Designing a minibinder against 1-acyl-sn-glycerol-3-phosphate acyltransferase

The target is 1-acyl-sn-glycerol-3-phosphate acyltransferase from an Actinomycetota bacterium, possibly one domain of it.

Target sequence: MADKPKPGIGRVALQSGAVVVPVAIYGSQKVRNWKKLQAPKVRVSFGEPLRYEIVADPTREQQQAVADEIFAEIKALYAELEASAKS

Starting binder, the first template: GEEDEVTLEFEDIDEDGPEGSLTFVVEVIPADDDALGRLVAAVVRDVRRALPGDRTVALVLLFHPSATPEEIRRARRRFARMFLRLAAAQ

All structures and outcomes here are computed predictions rather than measurements.

1. Binder loop residue E15 has no steady contact, while F83 in helix 2 rests against target I25, V42 and V44. What would you expect from E to K at position 15 and F to Q at position 83? Result: A large decline in predicted binding. No reliable pose emerges. A likely cause is polar glutamine facing a hydrophobic patch, though neither replacement is tested alone.

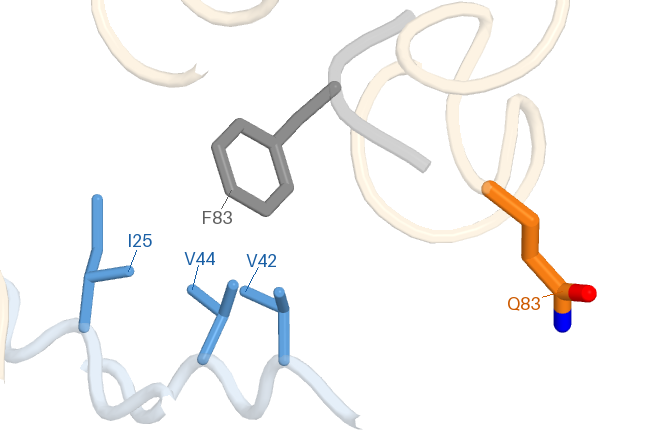
F to Q at position 83, overlaid on the template's pose, with the old side chain gray, the new one orange and target I25, V42 and V44 blue. In every panel, a dashed line is a polar contact in that particular model; the text goes by what most predictions agree on, which may be fewer bonds.

2. Binder V47 in helix 1 grazes target I25, L62 in strand 3 meets target A18 and V20, and F79 in helix 2 meets target F46. Is binding predicted to improve with V to E at position 47, L to F at position 62 and F to Y at position 79? Result: No, it worsens. The binder cannot be placed confidently. Added charge, bulk or polarity could each disturb these hydrophobic contacts.

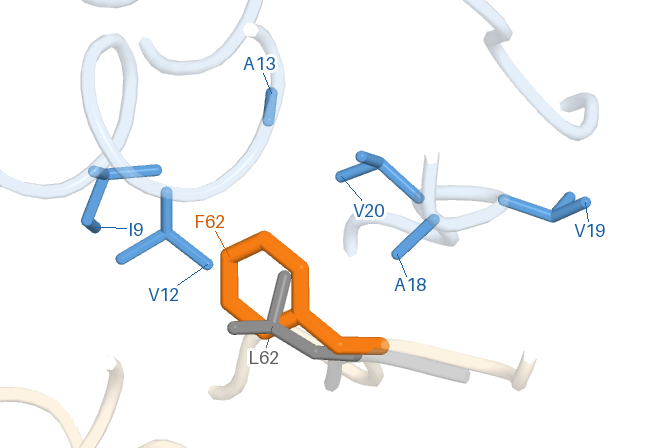
L to F at position 62, near target I9, A18 and V20.

3. Binder V47 and F83 both reach target I25, and F83 also covers target V42 and V44. Are V to S at position 47 and F to N at position 83 beneficial? Result: No, they are predicted to be detrimental. The pose is again uncertain, suggesting that smaller, polar side chains cover this patch poorly.

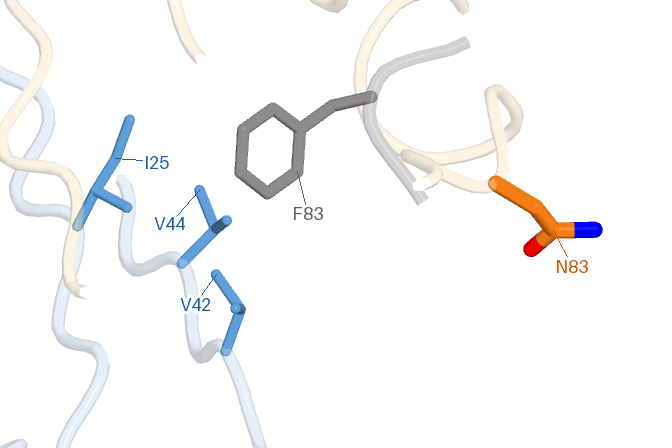
F to N at position 83, overlaid on the template's pose beside target I25, V42 and V44.

4. Binder L51 in helix 1, A58 in strand 3 and I72 in helix 2 touch target G27, I74 and V19, respectively. Are L to I at position 51, A to F at position 58 and I to V at position 72 deleterious? Result: No, they are computed to be neutral, and the template stays. In a shifted pose, all three keep their partners, while I51 adds target P40 and F58 adds target F71 and K75. Extra contacts evidently need not bring a gain.

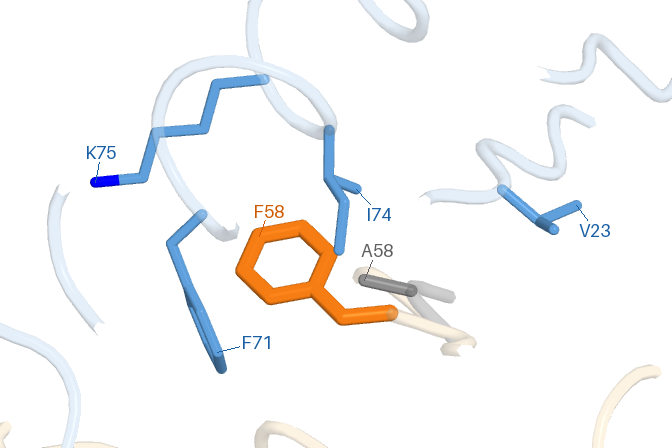
A to F at position 58, near target F71, I74 and K75.

5. Binder loop residue D54 has no lasting contact, while F63 in strand 3 pairs its backbone with target V19 and leans on target V21. What do D to E at position 54 and F to E at position 63 do to affinity? Result: They sharply lower predicted affinity. No dependable pose remains, plausibly because a negative charge at position 63 is costly to bury beside valines.

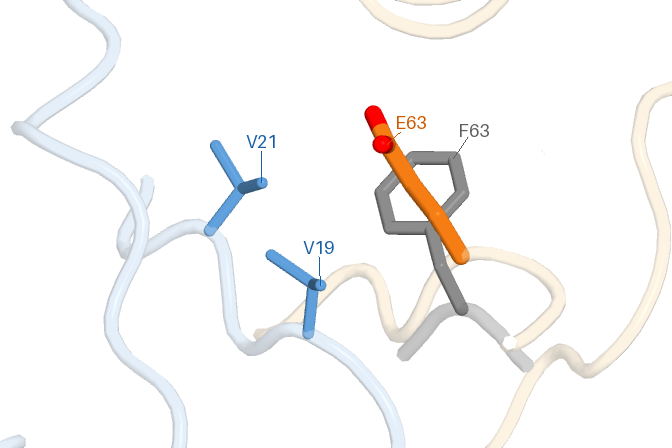
F to E at position 63, beside target V19 and V21.

6. Binder L51 touches target G27. In strand 3, V60 meets target I9, and L61 pairs with the backbone of target V21 and contacts target V23 and F46. What would you anticipate from L to Q at position 51, V to S at position 60 and L to F at position 61? Result: A steep decline in modelled binding. The binder's placement is unresolved. Lost hydrophobic cover and crowding at position 61 are both possible causes.

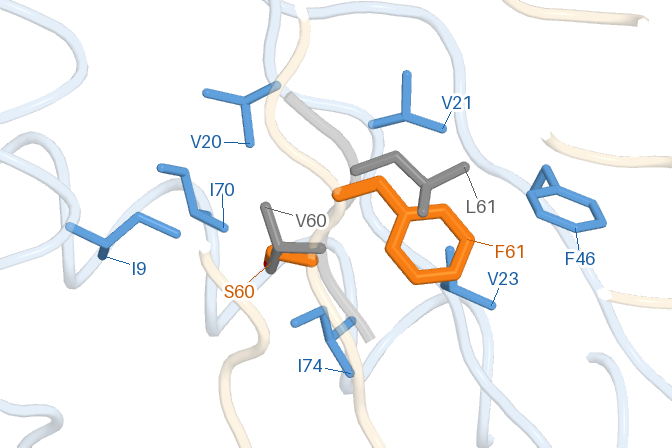
L to F at position 61 and V to S at position 60, near target I9, V21, V23 and F46.

7. Binder loop residue V6 has no steady partner, V47 brushes target I25, and F83 covers target I25, V42 and V44. Does modelled binding improve with V to E at position 6, V to I at position 47 and F to I at position 83? Result: No, it is about the same, and the template stays. The pose shifts, with I83 still touching target I25 and V44. Set beside trials 1 and 3, this suggests that position 83 needs hydrophobicity more than a ring.

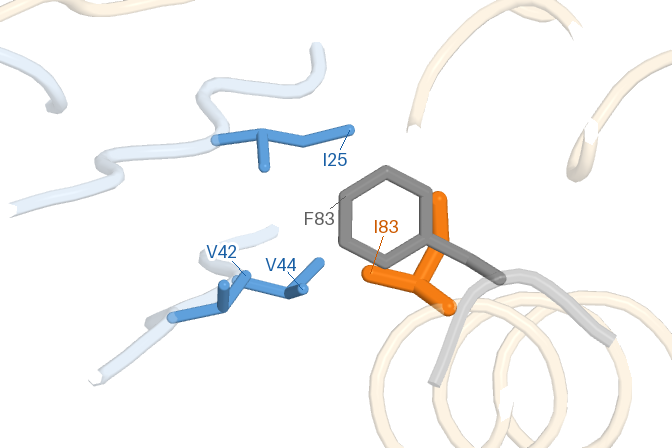
F to I at position 83, beside target I25, V42 and V44.

8. Binder L51 meets target G27, T56 in strand 3 meets target M1 and Y78, and A87 in helix 2 has no stable contact. Are L to M at position 51, T to Q at position 56 and A to M at position 87 beneficial? Result: Yes, they benefit predicted binding, and this becomes the template. In a shifted pose, M51 spans target I25, Y26 and G27, Q56 keeps target Y78, and M87 grazes target P40 and V42. The flexible methionines may fit this surface better, though no replacement is isolated.

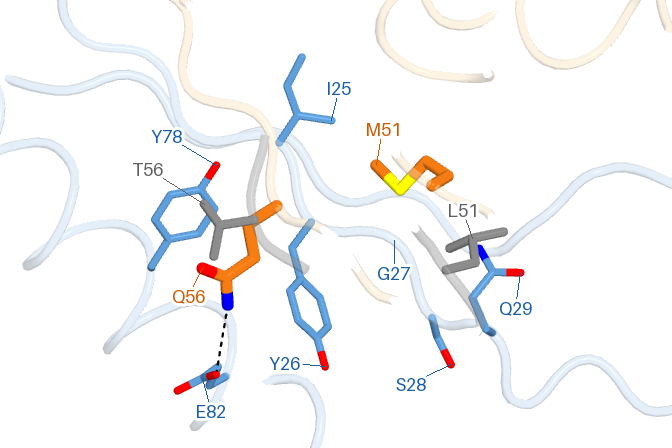
L to M at position 51 and T to Q at position 56, near target I25, Y26, G27 and Y78.

9. Binder D54 now brushes target Q29, and A58 rests on target I74. Are D to G at position 54 and A to S at position 58 deleterious? Result: No, they are predicted to be advantageous, and both enter the template. S58 keeps target I74, G54 has no steady contact, and the pose shifts. Binder R76 gains a hydrogen bond to the backbone of target G47, while V57 loses one to target I25. Glycine may let the loop settle differently, but the contacts give no clear explanation.

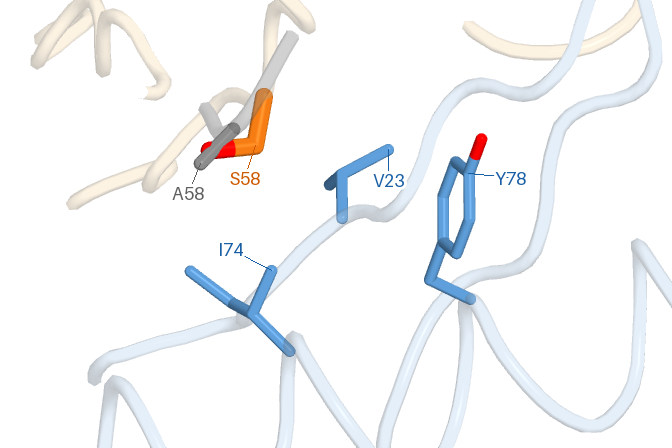
A to S at position 58, near target V23, I74 and Y78.

10. Binder L59 in strand 3 pairs with target V23 and touches target I25. In the binder's loops, D16 has no steady contact, while P65 touches target G17 and hydrogen-bonds to target R51. How is affinity affected by D to H at position 16, L to F at position 59 and P to D at position 65? Result: Predicted affinity falls. F59 keeps its partners, but D65 loses target G17, L62 loses target A18, and binder A67 loses its bond to target R51. Proline may have held this loop in a useful shape.

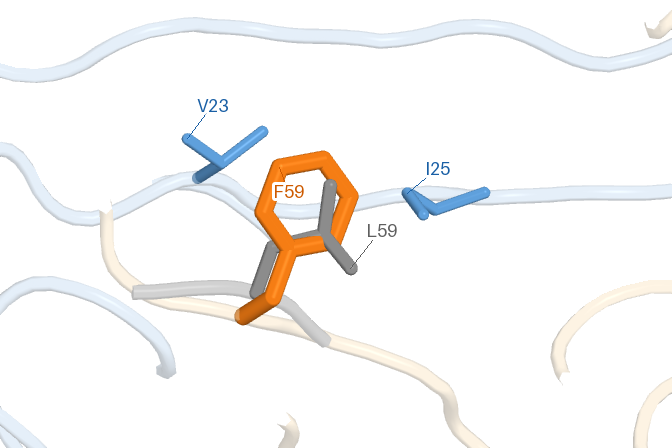
L to F at position 59, beside target V23 and I25.

11. Binder M51 now only skims target G27, Q29 and V42, while A80 in helix 2 sits against target F46. What would you expect from M to F at position 51 and A to P at position 80? Result: A large decline in computed binding. The pose moves, F51 has no steady contact, and binder M87 leaves target V42. Although P80 touches target V44 and F46, proline probably distorts the helix.

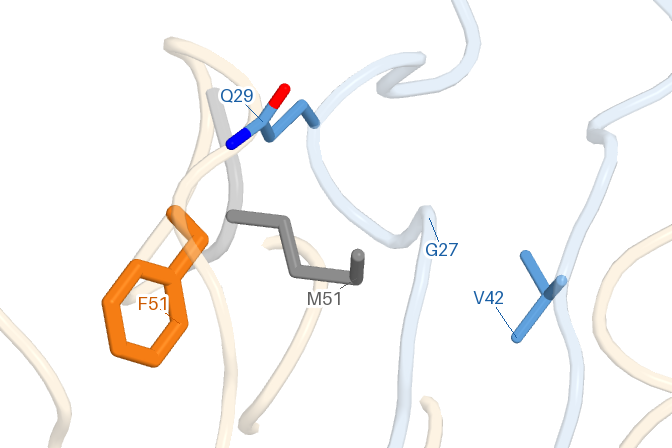
M to F at position 51, with target G27, Q29 and V42.

12. Binder loop residue I13 has no regular partner, P65 contacts target G17 and R51, and M87 meets target V42. Is binding predicted to improve with I to Y at position 13, P to Y at position 65 and M to V at position 87? Result: No, it worsens. Y13 reaches target P5 and V87 keeps target V42, but Y65 loses target G17. As in trial 10, removing the loop's proline may be responsible.

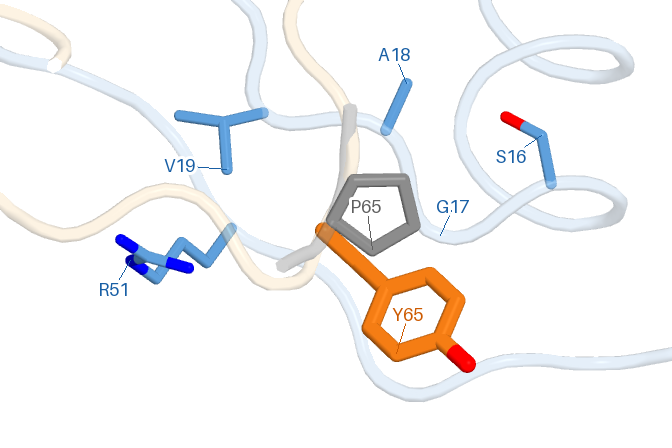
P to Y at position 65, near target G17, A18 and R51.

13. Binder P52 in helix 1 has no steady contact, F63 meets target V19 and V21, and L84 in helix 2 touches target V44. Are P to D at position 52, F to H at position 63 and L to A at position 84 beneficial? Result: No, they are predicted to be inconsequential, and the template stays. H63 keeps the backbone bond to target V19 but loses target V21, A84 loses target V44, and binder D16 gains target K6. Histidine seems better tolerated here than glutamate.

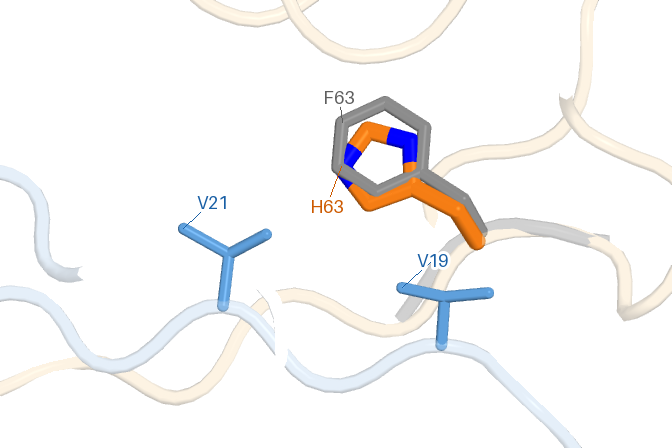
F to H at position 63, beside target V19 and V21.

14. Binder E11 in strand 1, E19 in a loop and P52 all lack stable target contacts. Are E to R at position 11, E to R at position 19 and P to A at position 52 deleterious? Result: No, they are computed to be advantageous, and all join the template. Only R11 reaches the target, lightly brushing its K6 and I9. The contacts do not explain the gain.

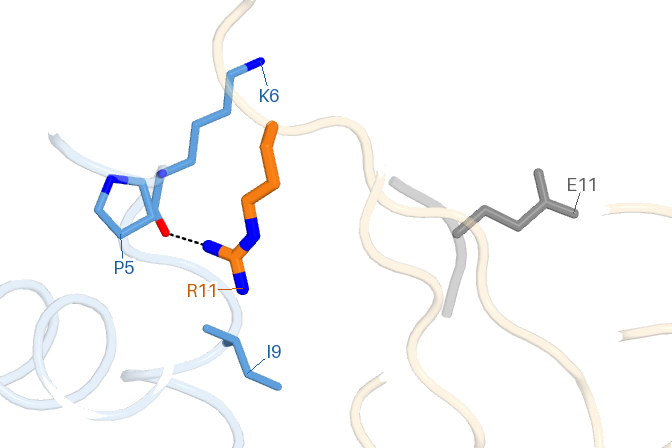
E to R at position 11, near target P5, K6 and I9.

15. Binder L61 pairs with target V21 and nestles against target V23 and F46, while I72 touches target V19. What do L to W at position 61 and I to R at position 72 do to affinity? Result: They greatly lower expected affinity. Both keep their partners, but the pose shifts, separating binder P65 from target G17 and R51, and binder F79 from target F46. Bulky tryptophan may wedge the surfaces apart.

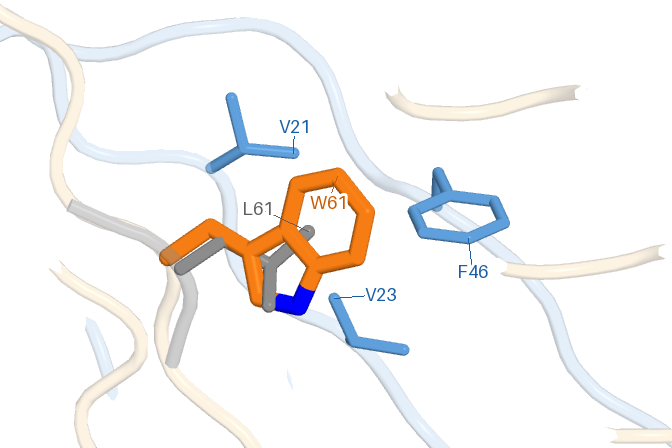
L to W at position 61, beside target V21, V23 and F46.

16. Binder Q56 touches target Y78. In helix 2, R76 lies against target V21 and F46, and A80 also meets that F46. What would you anticipate from Q to W at position 56, R to G at position 76 and A to S at position 80? Result: A decline in predicted binding. W56 adds target I74 and S80 keeps target F46, which G76 only grazes. Glycine probably sacrifices both packing and helix stability.

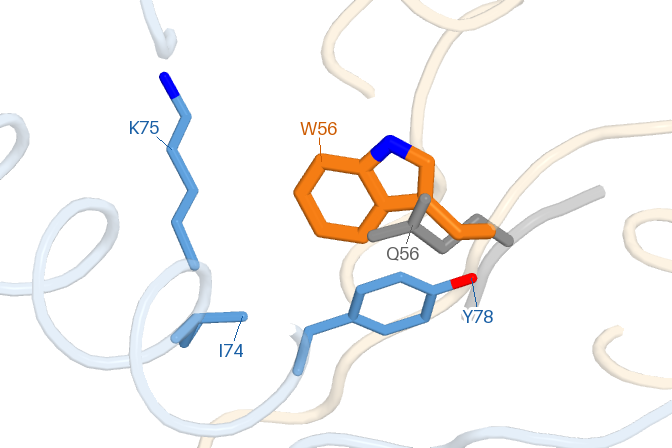
Q to W at position 56, near target I74, K75 and Y78.

17. The backbone of binder loop residue A67 hydrogen-bonds to target R51, and L84 touches target V44. Does modelled binding improve with A to K at position 67 and L to R at position 84? Result: Yes, it improves, and this becomes the template. K67 keeps the bond, while R84 hydrogen-bonds to the backbone of target V44 and lies against target F46. Binder R76 gains a salt bridge with target E48. Arginine may suit position 84 by combining a long stem for packing with a polar tip.

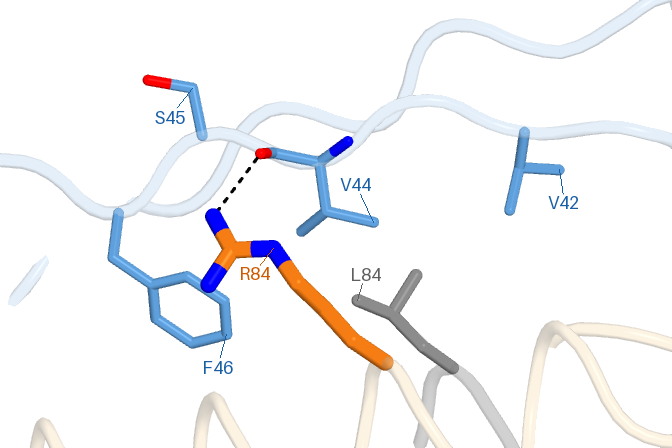
L to R at position 84, near target V44, S45 and F46.

18. Binder L61 contacts target V21, V23 and F46, while F63 contacts target V19 and V21. Are L to Y at position 61 and F to H at position 63 beneficial? Result: No, they are predicted to be highly detrimental. The backbone bonds survive, but Y61 loses target V23 and F46, H63 loses target V21, and binder R76 loses its salt bridge. Since histidine is tolerated in trial 13, a poorly fitting tyrosine is the likelier cause.

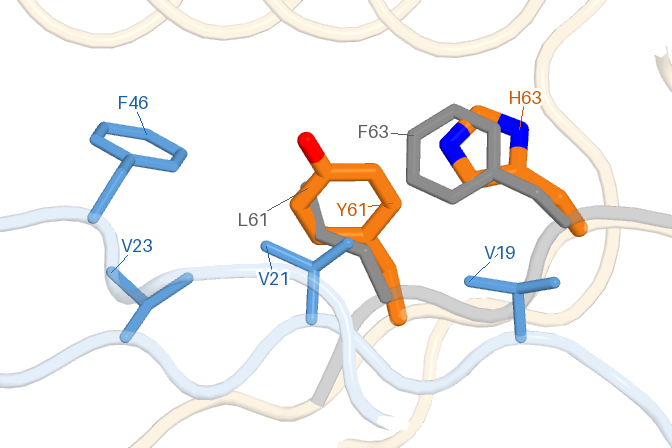
L to Y at position 61 and F to H at position 63, near target V19, V21, V23 and F46.

The best design comes from trial 17 and is predicted to bind far better than the start. It carries the replacements from trials 8, 9, 14 and 17.

Final sequence: GEEDEVTLEFRDIDEDGPRGSLTFVVEVIPADDDALGRLVAAVVRDVRRAMAGGRQVSLVLLFHPSKTPEEIRRARRRFARMFRRLMAAQ

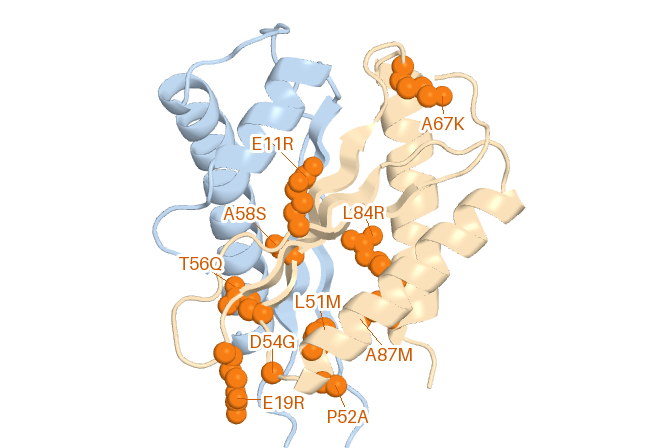
The final complex, with the target pale blue, the binder pale orange and side chains that differ from the start as orange spheres.

The predictions favor a binder strand whose positions 59, 61 and 63 pair with the backbone of target V23, V21 and V19. Along that strand they favor aliphatic side chains at positions 59 to 62, especially leucine at 61, followed by phenylalanine or perhaps histidine at 63 and proline in the loop at 65.

They also favor hydrophobic cover for target I25, V42, V44 and F46, supplied by binder V47, M51, F79, A80, F83 and M87. At the edge of this patch, binder arginines 76 and 84 both lie against target F46 and hydrogen-bond to the target backbone, and R76 also pairs with target E48.

The predictions disfavor aromatic side chains at binder position 61, polar ones at 47 and 83, negative charge at 63, loss of proline at 65, and glycine or proline within helix 2. Because every trial combines replacements, each of these preferences remains an inference.